The starting design is a 122-residue nanobody that sits against a patch of helix, loop and strand on its target, a RelE/ParE family toxin from a type II toxin-antitoxin system of Alphaproteobacteria. Every structure and every verdict on binding here comes from computation, not from experiment.

Target sequence: MRLRYTRTALRQIEDALSYTAVRSPQGAAGMRERILAAAALVQDHPRAAQANSRPNTRRVALTPYPYVLFYRIAADEVVITRLRHAARRPLSEARRS

Starting nanobody: EVKLVESGGGLVQPGGSLRLSCAASGFTVSKVVMAWYRQTPGKQRDLVADIYPDGSTGYGDSVKGRFTISRDNTKNTVYLQMNSLKPEDTAVYYCTAINFGKLGEPGGGRSWGQGTQVTVSS

Backbone model:
Amino acid sequence: MRLRYTRTALRQIEDALSYTAVRSPQGAAGMRERILAAAALVQDHPRAAQANSRPNTRRVALTPYPYVLFYRIAADEVVITRLRHAARRPLSEARRS
Amino acid sequence: EVKLVESGGGLVQPGGSLRLSCAASGFTVSKVVMAWYRQTPGKQRDLVADIYPDGSTGYGDSVKGRFTISRDNTKNTVYLQMNSLKPEDTAVYYCTAINFGKLGEPGGGRSWGQGTQVTVSS
């Protein structure tokens, strides 16, 4: 399958890496490698992350980093849609911010 | 300790069949994605088939309709039934376990077996 990132996902990844790099350049490098590895794995196994998570949208925890990578399966492509901090609720669950 | 042991490879004529087995220990095969990859010399490992915790399966385009992945949870074992074998199916076949919850571990949450040779030749 083809692998693609949304503009939103690229922005969120850049923000997370920049935030982490201020505190730990090595931590940011490790997280970048983890994001790339996760993207390659979902490209090979699109339905690997929680088969019942949500229709057409799936999530992958980037343990031990406190981030979750979101993707959807569209036609013959995997689309990375978001990277969010794990302490932050998913949009469908957010209600009292 | 995670361990994957492949078996069932061998030499077979075109049009023949083989059944590969992957005995797993150190984890439960029904709780992770199990997959078969294959590699010919000098090339990258190609995804052949996978089976998800919910029992759903996927196949590479070149093997659809000919290969079937299955698992036996009581034996903690995954199988690849290979029918209508062709010379281009000749490769080392690797069993792998993918646990997305363990992306922080070496190999990005993926564990590999040693591989088993399949040779399709007349």

Residues are numbered sequentially along each chain, not by an antibody scheme. Target H45 is surrounded by binder V33, Y37, L47, D50 and I98, and forms hydrogen bonds with Y37 and D50. Beside it, binder Y52 of CDR2 meets target R47 and A48. The binder's CDR3 covers a largely nonpolar surface around target L41 with I98, F100, L103 and R110.

Each round alters the working design, the best found so far.

## Round 1: Y52N

Binder Y52 lies against target R47 and A48 and hydrogen-bonds to the R47 backbone. Replacing it with asparagine is predicted to be deleterious. The variant cannot be placed reliably on the target, so its contacts are unknown, but a short amide probably cannot reach as far as tyrosine.

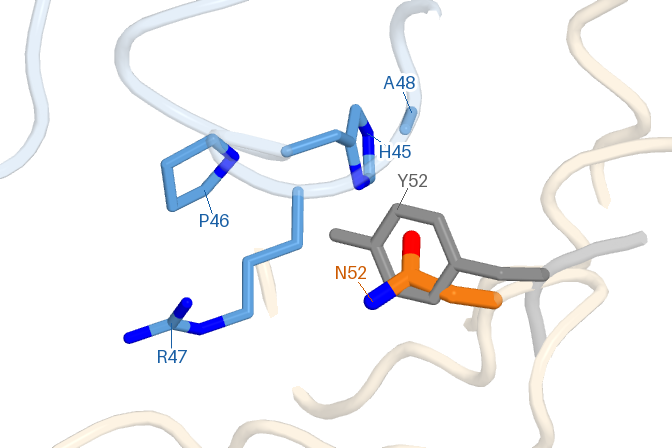
Y52N beside target H45, P46, R47 and A48, with the old side chain in gray, the new one in orange and target residues in blue. Dashes in these pictures mark polar contacts in a single prediction; only those that persist from model to model count as bonds in the text.

## Round 2: Y52A

Y52A trims the same tyrosine to a methyl group, and the modelled interface deteriorates. No dependable binding geometry emerges. Alanine has neither ring nor hydroxyl, so it presumably leaves target R47 and A48 less well covered.

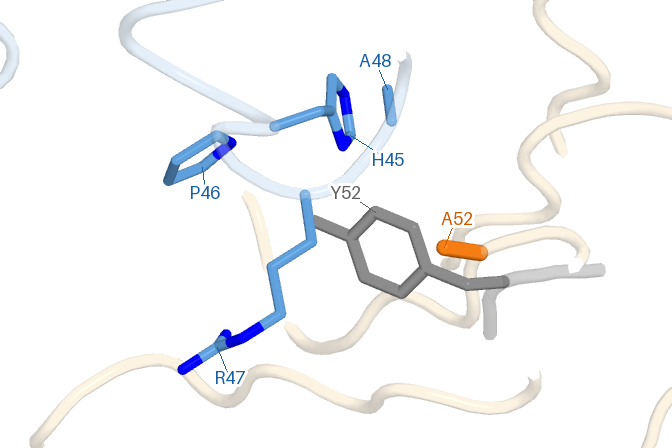
Y52A next to the target loop from H45 to A48.

## Round 3: D50Y

Binder D50, in CDR2, touches target H45 and hydrogen-bonds to it. D50Y is computed to be unfavorable, and the variant's position is uncertain. A compact carboxylate is a natural partner for histidine, whereas a large ring may crowd this enclosed site.

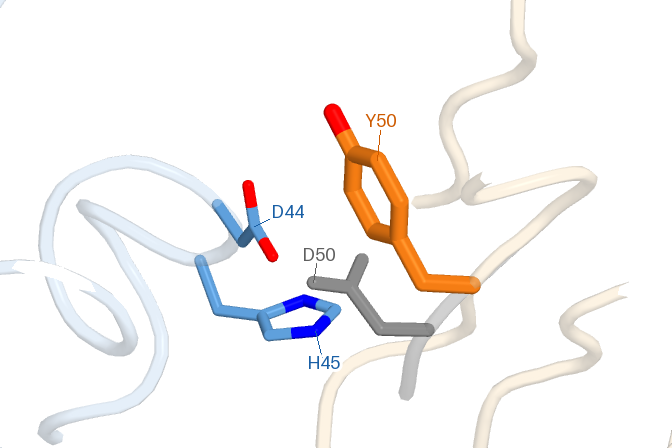
D50Y with target D44 and H45.

## Round 4: L103F

In CDR3, binder L103 contacts target A38, L41 and V60, and makes a backbone hydrogen bond to R34. L103F is predicted to stabilize the complex and enters the working design.

The phenylalanine rests on target R34, A37, A38 and L41, though the hydrogen bond and the V60 contact are absent from this model. The gain probably comes from laying a broad ring along the helix, where two small alanines leave room for it.

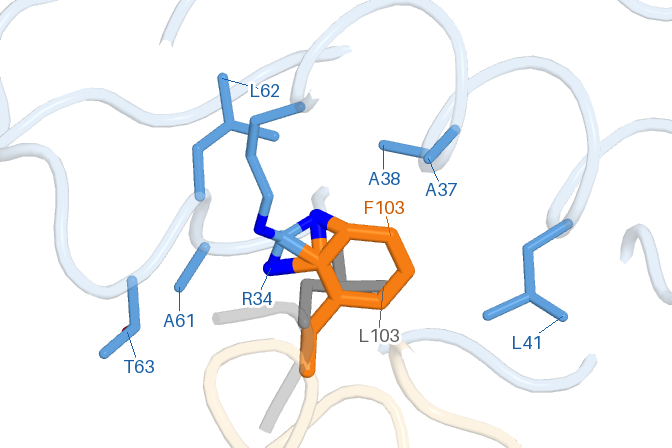
L103F with target R34, A37, A38 and L41, and the stretch from A61 to T63.

## Round 5: A35K, D50E, Y52F, D54T

These substitutions face the target loop. Binder A35 and D54 only graze target H45 and R47, respectively, while D50 and Y52 hydrogen-bond to the same pair. Together, the changes are predicted to be strongly deleterious, with no trustworthy pose. Disturbed hydrogen bonds or a lysine crowding H45 could be responsible, but the effects cannot be separated.

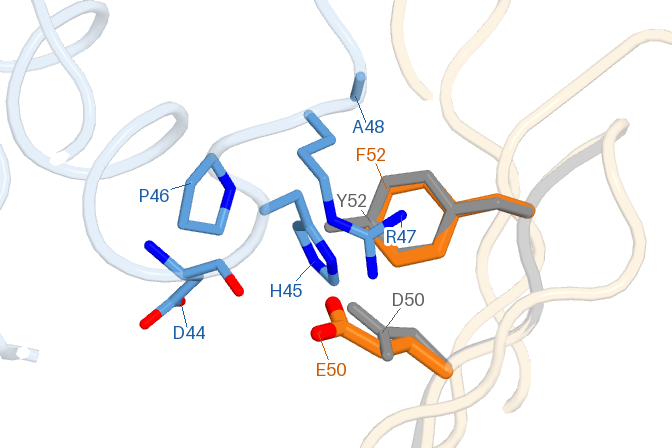
Y52F and D50E laid onto the earlier design's pose, with target D44 through A48.

## Round 6: Y52W, F100L, G109E, R110Y

Binder Y52, at target R47 and A48, now changes along with three CDR3 residues. F100 contacts target L41, V42, A48, A49 and V60, and G109 brushes L41. R110 leans on L41 and, in the working design, forms a salt bridge with target D44.

The modelled interface deteriorates sharply. Without a reliable structure, the loss cannot be assigned to any one substitution.

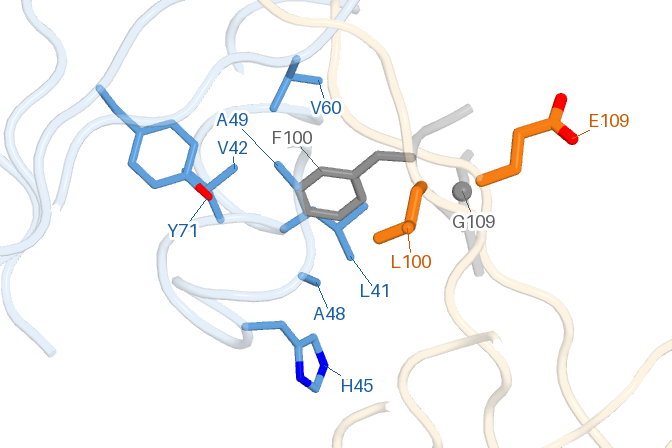
F100L and G109E on the earlier design's pose, among target residues including L41, V42, A48, A49 and V60.

## Round 7: R110Y

R110Y is now made alone, replacing the binder arginine that meets target L41 and D44. It is expected to hurt badly, and the model settles on no convincing arrangement. Tyrosine cannot form the salt bridge, which may matter in the context of this particular CDR3 sequence.

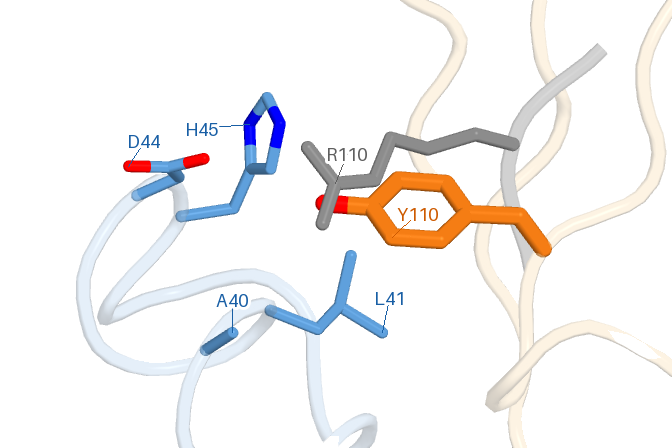
R110Y with target A40, L41, D44 and H45.

## Round 8: Y52Q

Glutamine, one carbon longer than asparagine, takes the place of the binder tyrosine at target R47 and A48. Y52Q is computed to be highly unfavorable, and its contacts remain unresolved. A flexible amide seems a poor replacement for a rigid ring, although nothing in the contacts explains why it fares so much worse.

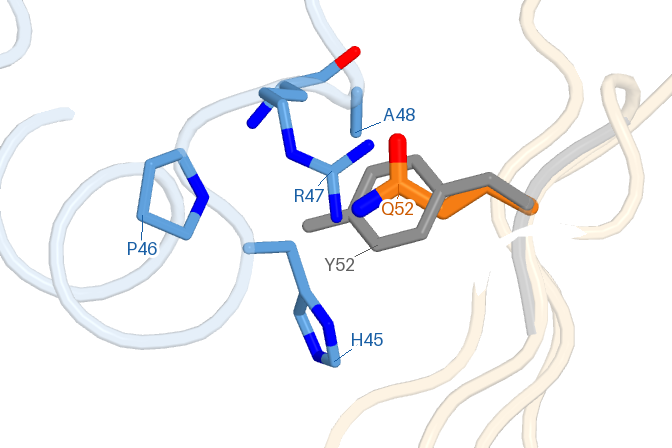
Y52Q alongside target H45, P46, R47 and A48.

## Round 9: I98N

Binder I98 spans target L41 and H45, linking the nonpolar surface to the histidine site. I98N is predicted to destabilize the complex. The docking is uncertain, but a polar amide is plausibly a poor neighbor for the target's leucine.

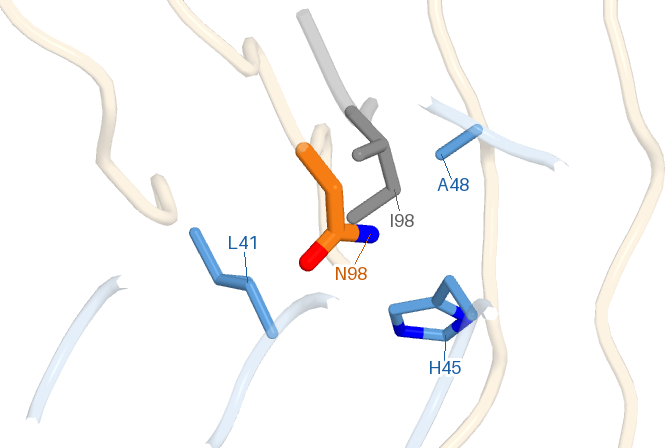
I98N with target L41, H45 and A48.

## Round 10: I98F

I98F keeps that binder contact point for target L41 and H45 nonpolar while enlarging it. The substitution is expected to hurt, and it yields no clear pose. Taken with I98N, this suggests that the site depends on size and shape as well as hydrophobicity.

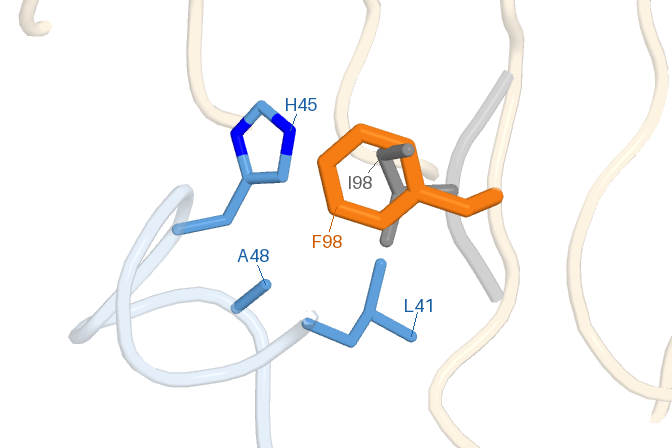
I98F laid onto the earlier design's pose, near target L41, H45 and A48.

## Round 11: I98K, F100Q, F103W, G109F

All four CDR3 positions border target L41, G109 only lightly. Binder I98 also meets target H45, F100 reaches A48, A49 and V60, and F103 lies along the helix. The set is predicted to destabilize the complex severely, leaving its geometry undetermined. Putting charged and polar groups against a nonpolar surface is a likely cause, though the added bulk at 103 and 109 may contribute.

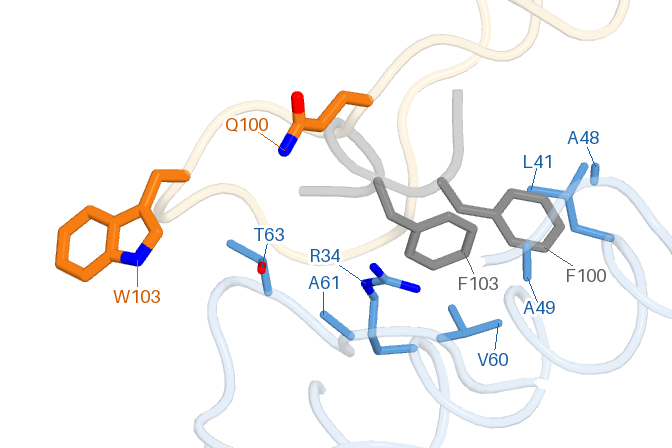
F103W and F100Q on the earlier design's pose, with target residues including R34, L41, A48 and V60.

## Round 12: A35D

Binder A35, in CDR1, makes only glancing contact with target H45. With A35D, the modelled interface deteriorates greatly, and the nanobody has no well-defined placement. A light contact need not mean spare room: a carboxylate here may be partly buried, or repelled by binder D50, which meets the same histidine.

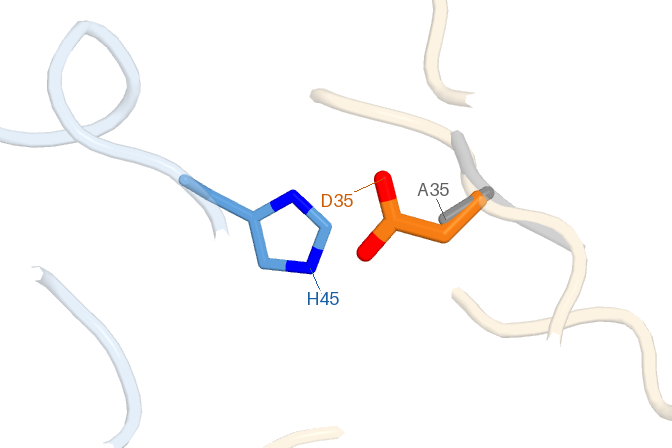
A35D laid onto the earlier design's pose, beside target H45.

## Round 13: Y52L

Y52L offers target R47 and A48 an aliphatic side chain in place of the binder's tyrosine. It is computed to be unfavorable. No new contacts can be read with confidence, but nonpolar bulk alone apparently does not replace the flat ring and its hydroxyl.

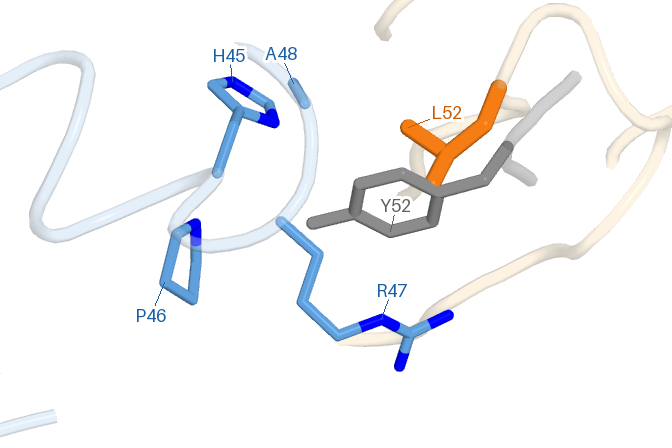
Y52L with target H45 through A48.

## Round 14: K31S, F100M, G101E, R110Y

The working design still carries only L103F. Binder K31 and G101 have no persistent contact with the target, F100 covers the nonpolar patch from target L41 to V60, and R110 touches L41 and pairs with D44. This combination is predicted to be strongly beneficial, and all four substitutions are carried forward.

M100 contacts target L41, A48, A49 and V60, but not V42. Y110 keeps the L41 contact without the salt bridge, and binder Y52 loses its contact with A48. S31 and E101 make no lasting contacts.

These contacts do not explain the gain. A flexible methionine might let CDR3 settle in a way that suits Y110, or the more negative binder might better complement an arginine-rich target. No single substitution can be credited. Since R110Y alone is computed to be very unfavorable, the result shows how much the surrounding sequence can matter.

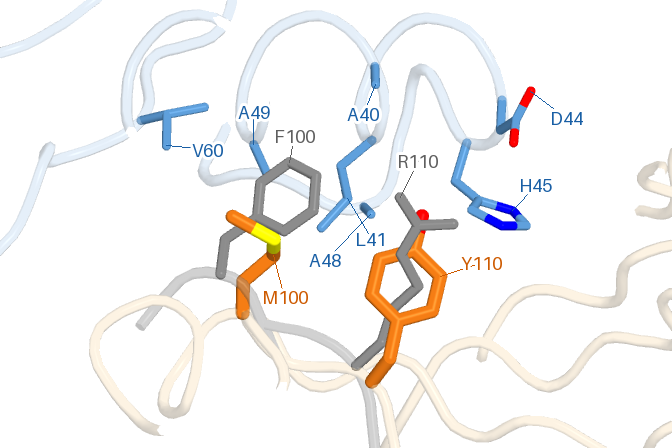
F100M and R110Y with target A40, L41, D44, H45, A48, A49 and V60.

## Round 15: Y52L, S56T, F103L, E105R

In the new working design, binder Y52 touches target H45 and R47, and both Y52 and S56 hydrogen-bond to R47. Binder F103 covers the helix, now also reaching target V60 and making a backbone hydrogen bond to R34, while E105 has no regular partner.

The four substitutions are expected to hurt greatly, and give no credible pose. Earlier rounds disfavor leucine at both 52 and 103, which fits this result, but S56T and E105R may share the blame.

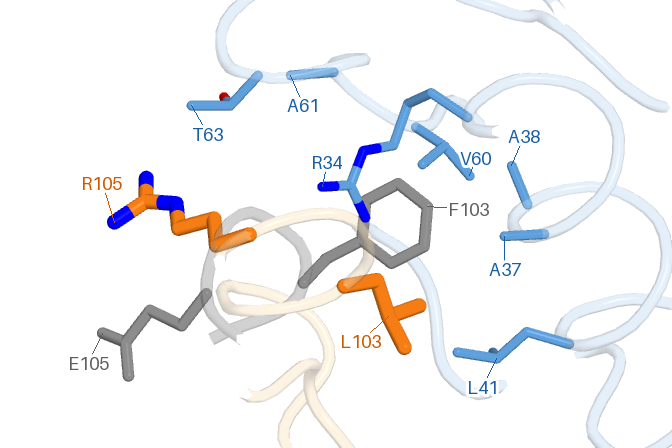
F103L and E105R on the earlier design's pose, with target residues including R34, A37, A38, L41 and V60.

## Round 16: Y110W

Binder Y110 rests against target L41. Enlarging it to tryptophan is predicted to be deleterious, so tyrosine stays. W110 still meets L41 and binder Y52 regains target A48, but M100 loses target V60. The larger ring may shift CDR3 enough to loosen its fit elsewhere.

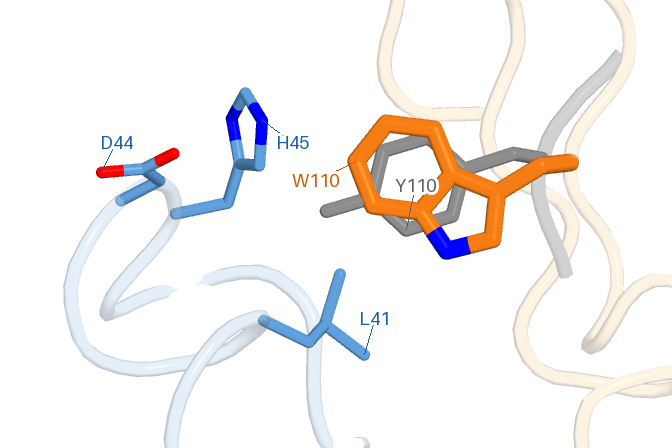
Y110W with target L41, D44 and H45.

## The resulting design

The best design is that of round 14, carrying K31S, F100M, G101E, L103F and R110Y. Its modelled interface is greatly improved over the start and is predicted with confidence.

Final nanobody: EVKLVESGGGLVQPGGSLRLSCAASGFTVSSVVMAWYRQTPGKQRDLVADIYPDGSTGYGDSVKGRFTISRDNTKNTVYLQMNSLKPEDTAVYYCTAINMEKFGEPGGGYSWGQGTQVTVSS

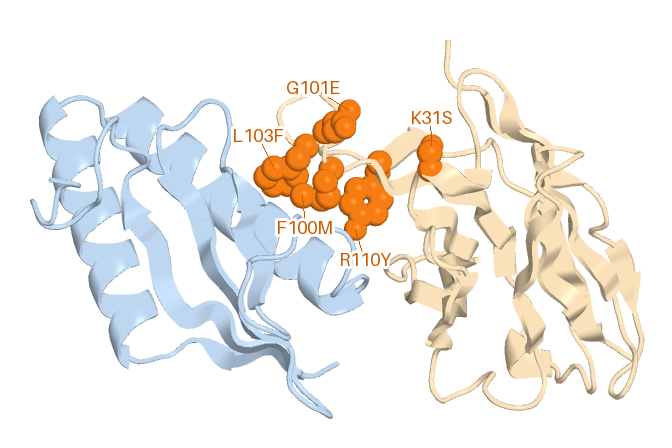
The whole final complex, with the target in pale blue, the binder in pale orange and side chains that differ from the start as orange spheres.

## What the target asks of a binder

The predictions favor a close, partly polar fit around target H45 and R47. Binder Y37 and D50 hydrogen-bond to the histidine, V33 and L47 flank it, and Y52 and S56 hydrogen-bond to R47. Tyrosine is preferred at 52 over every single replacement tried, although other aromatics appear only in combinations. V33, Y37 and L47 are never varied, so their roles rest on modelled contacts alone.

Around target L41, the predictions favor hydrophobic side chains of suitable shape: isoleucine at binder position 98, phenylalanine at 103, and methionine at 100 with tyrosine at 110, the last two supported only as a set with S31 and E101. They disfavor aspartate at 35, a bulky ring at 50, asparagine or phenylalanine at 98, tryptophan at 110, and R110Y made without its accompanying substitutions.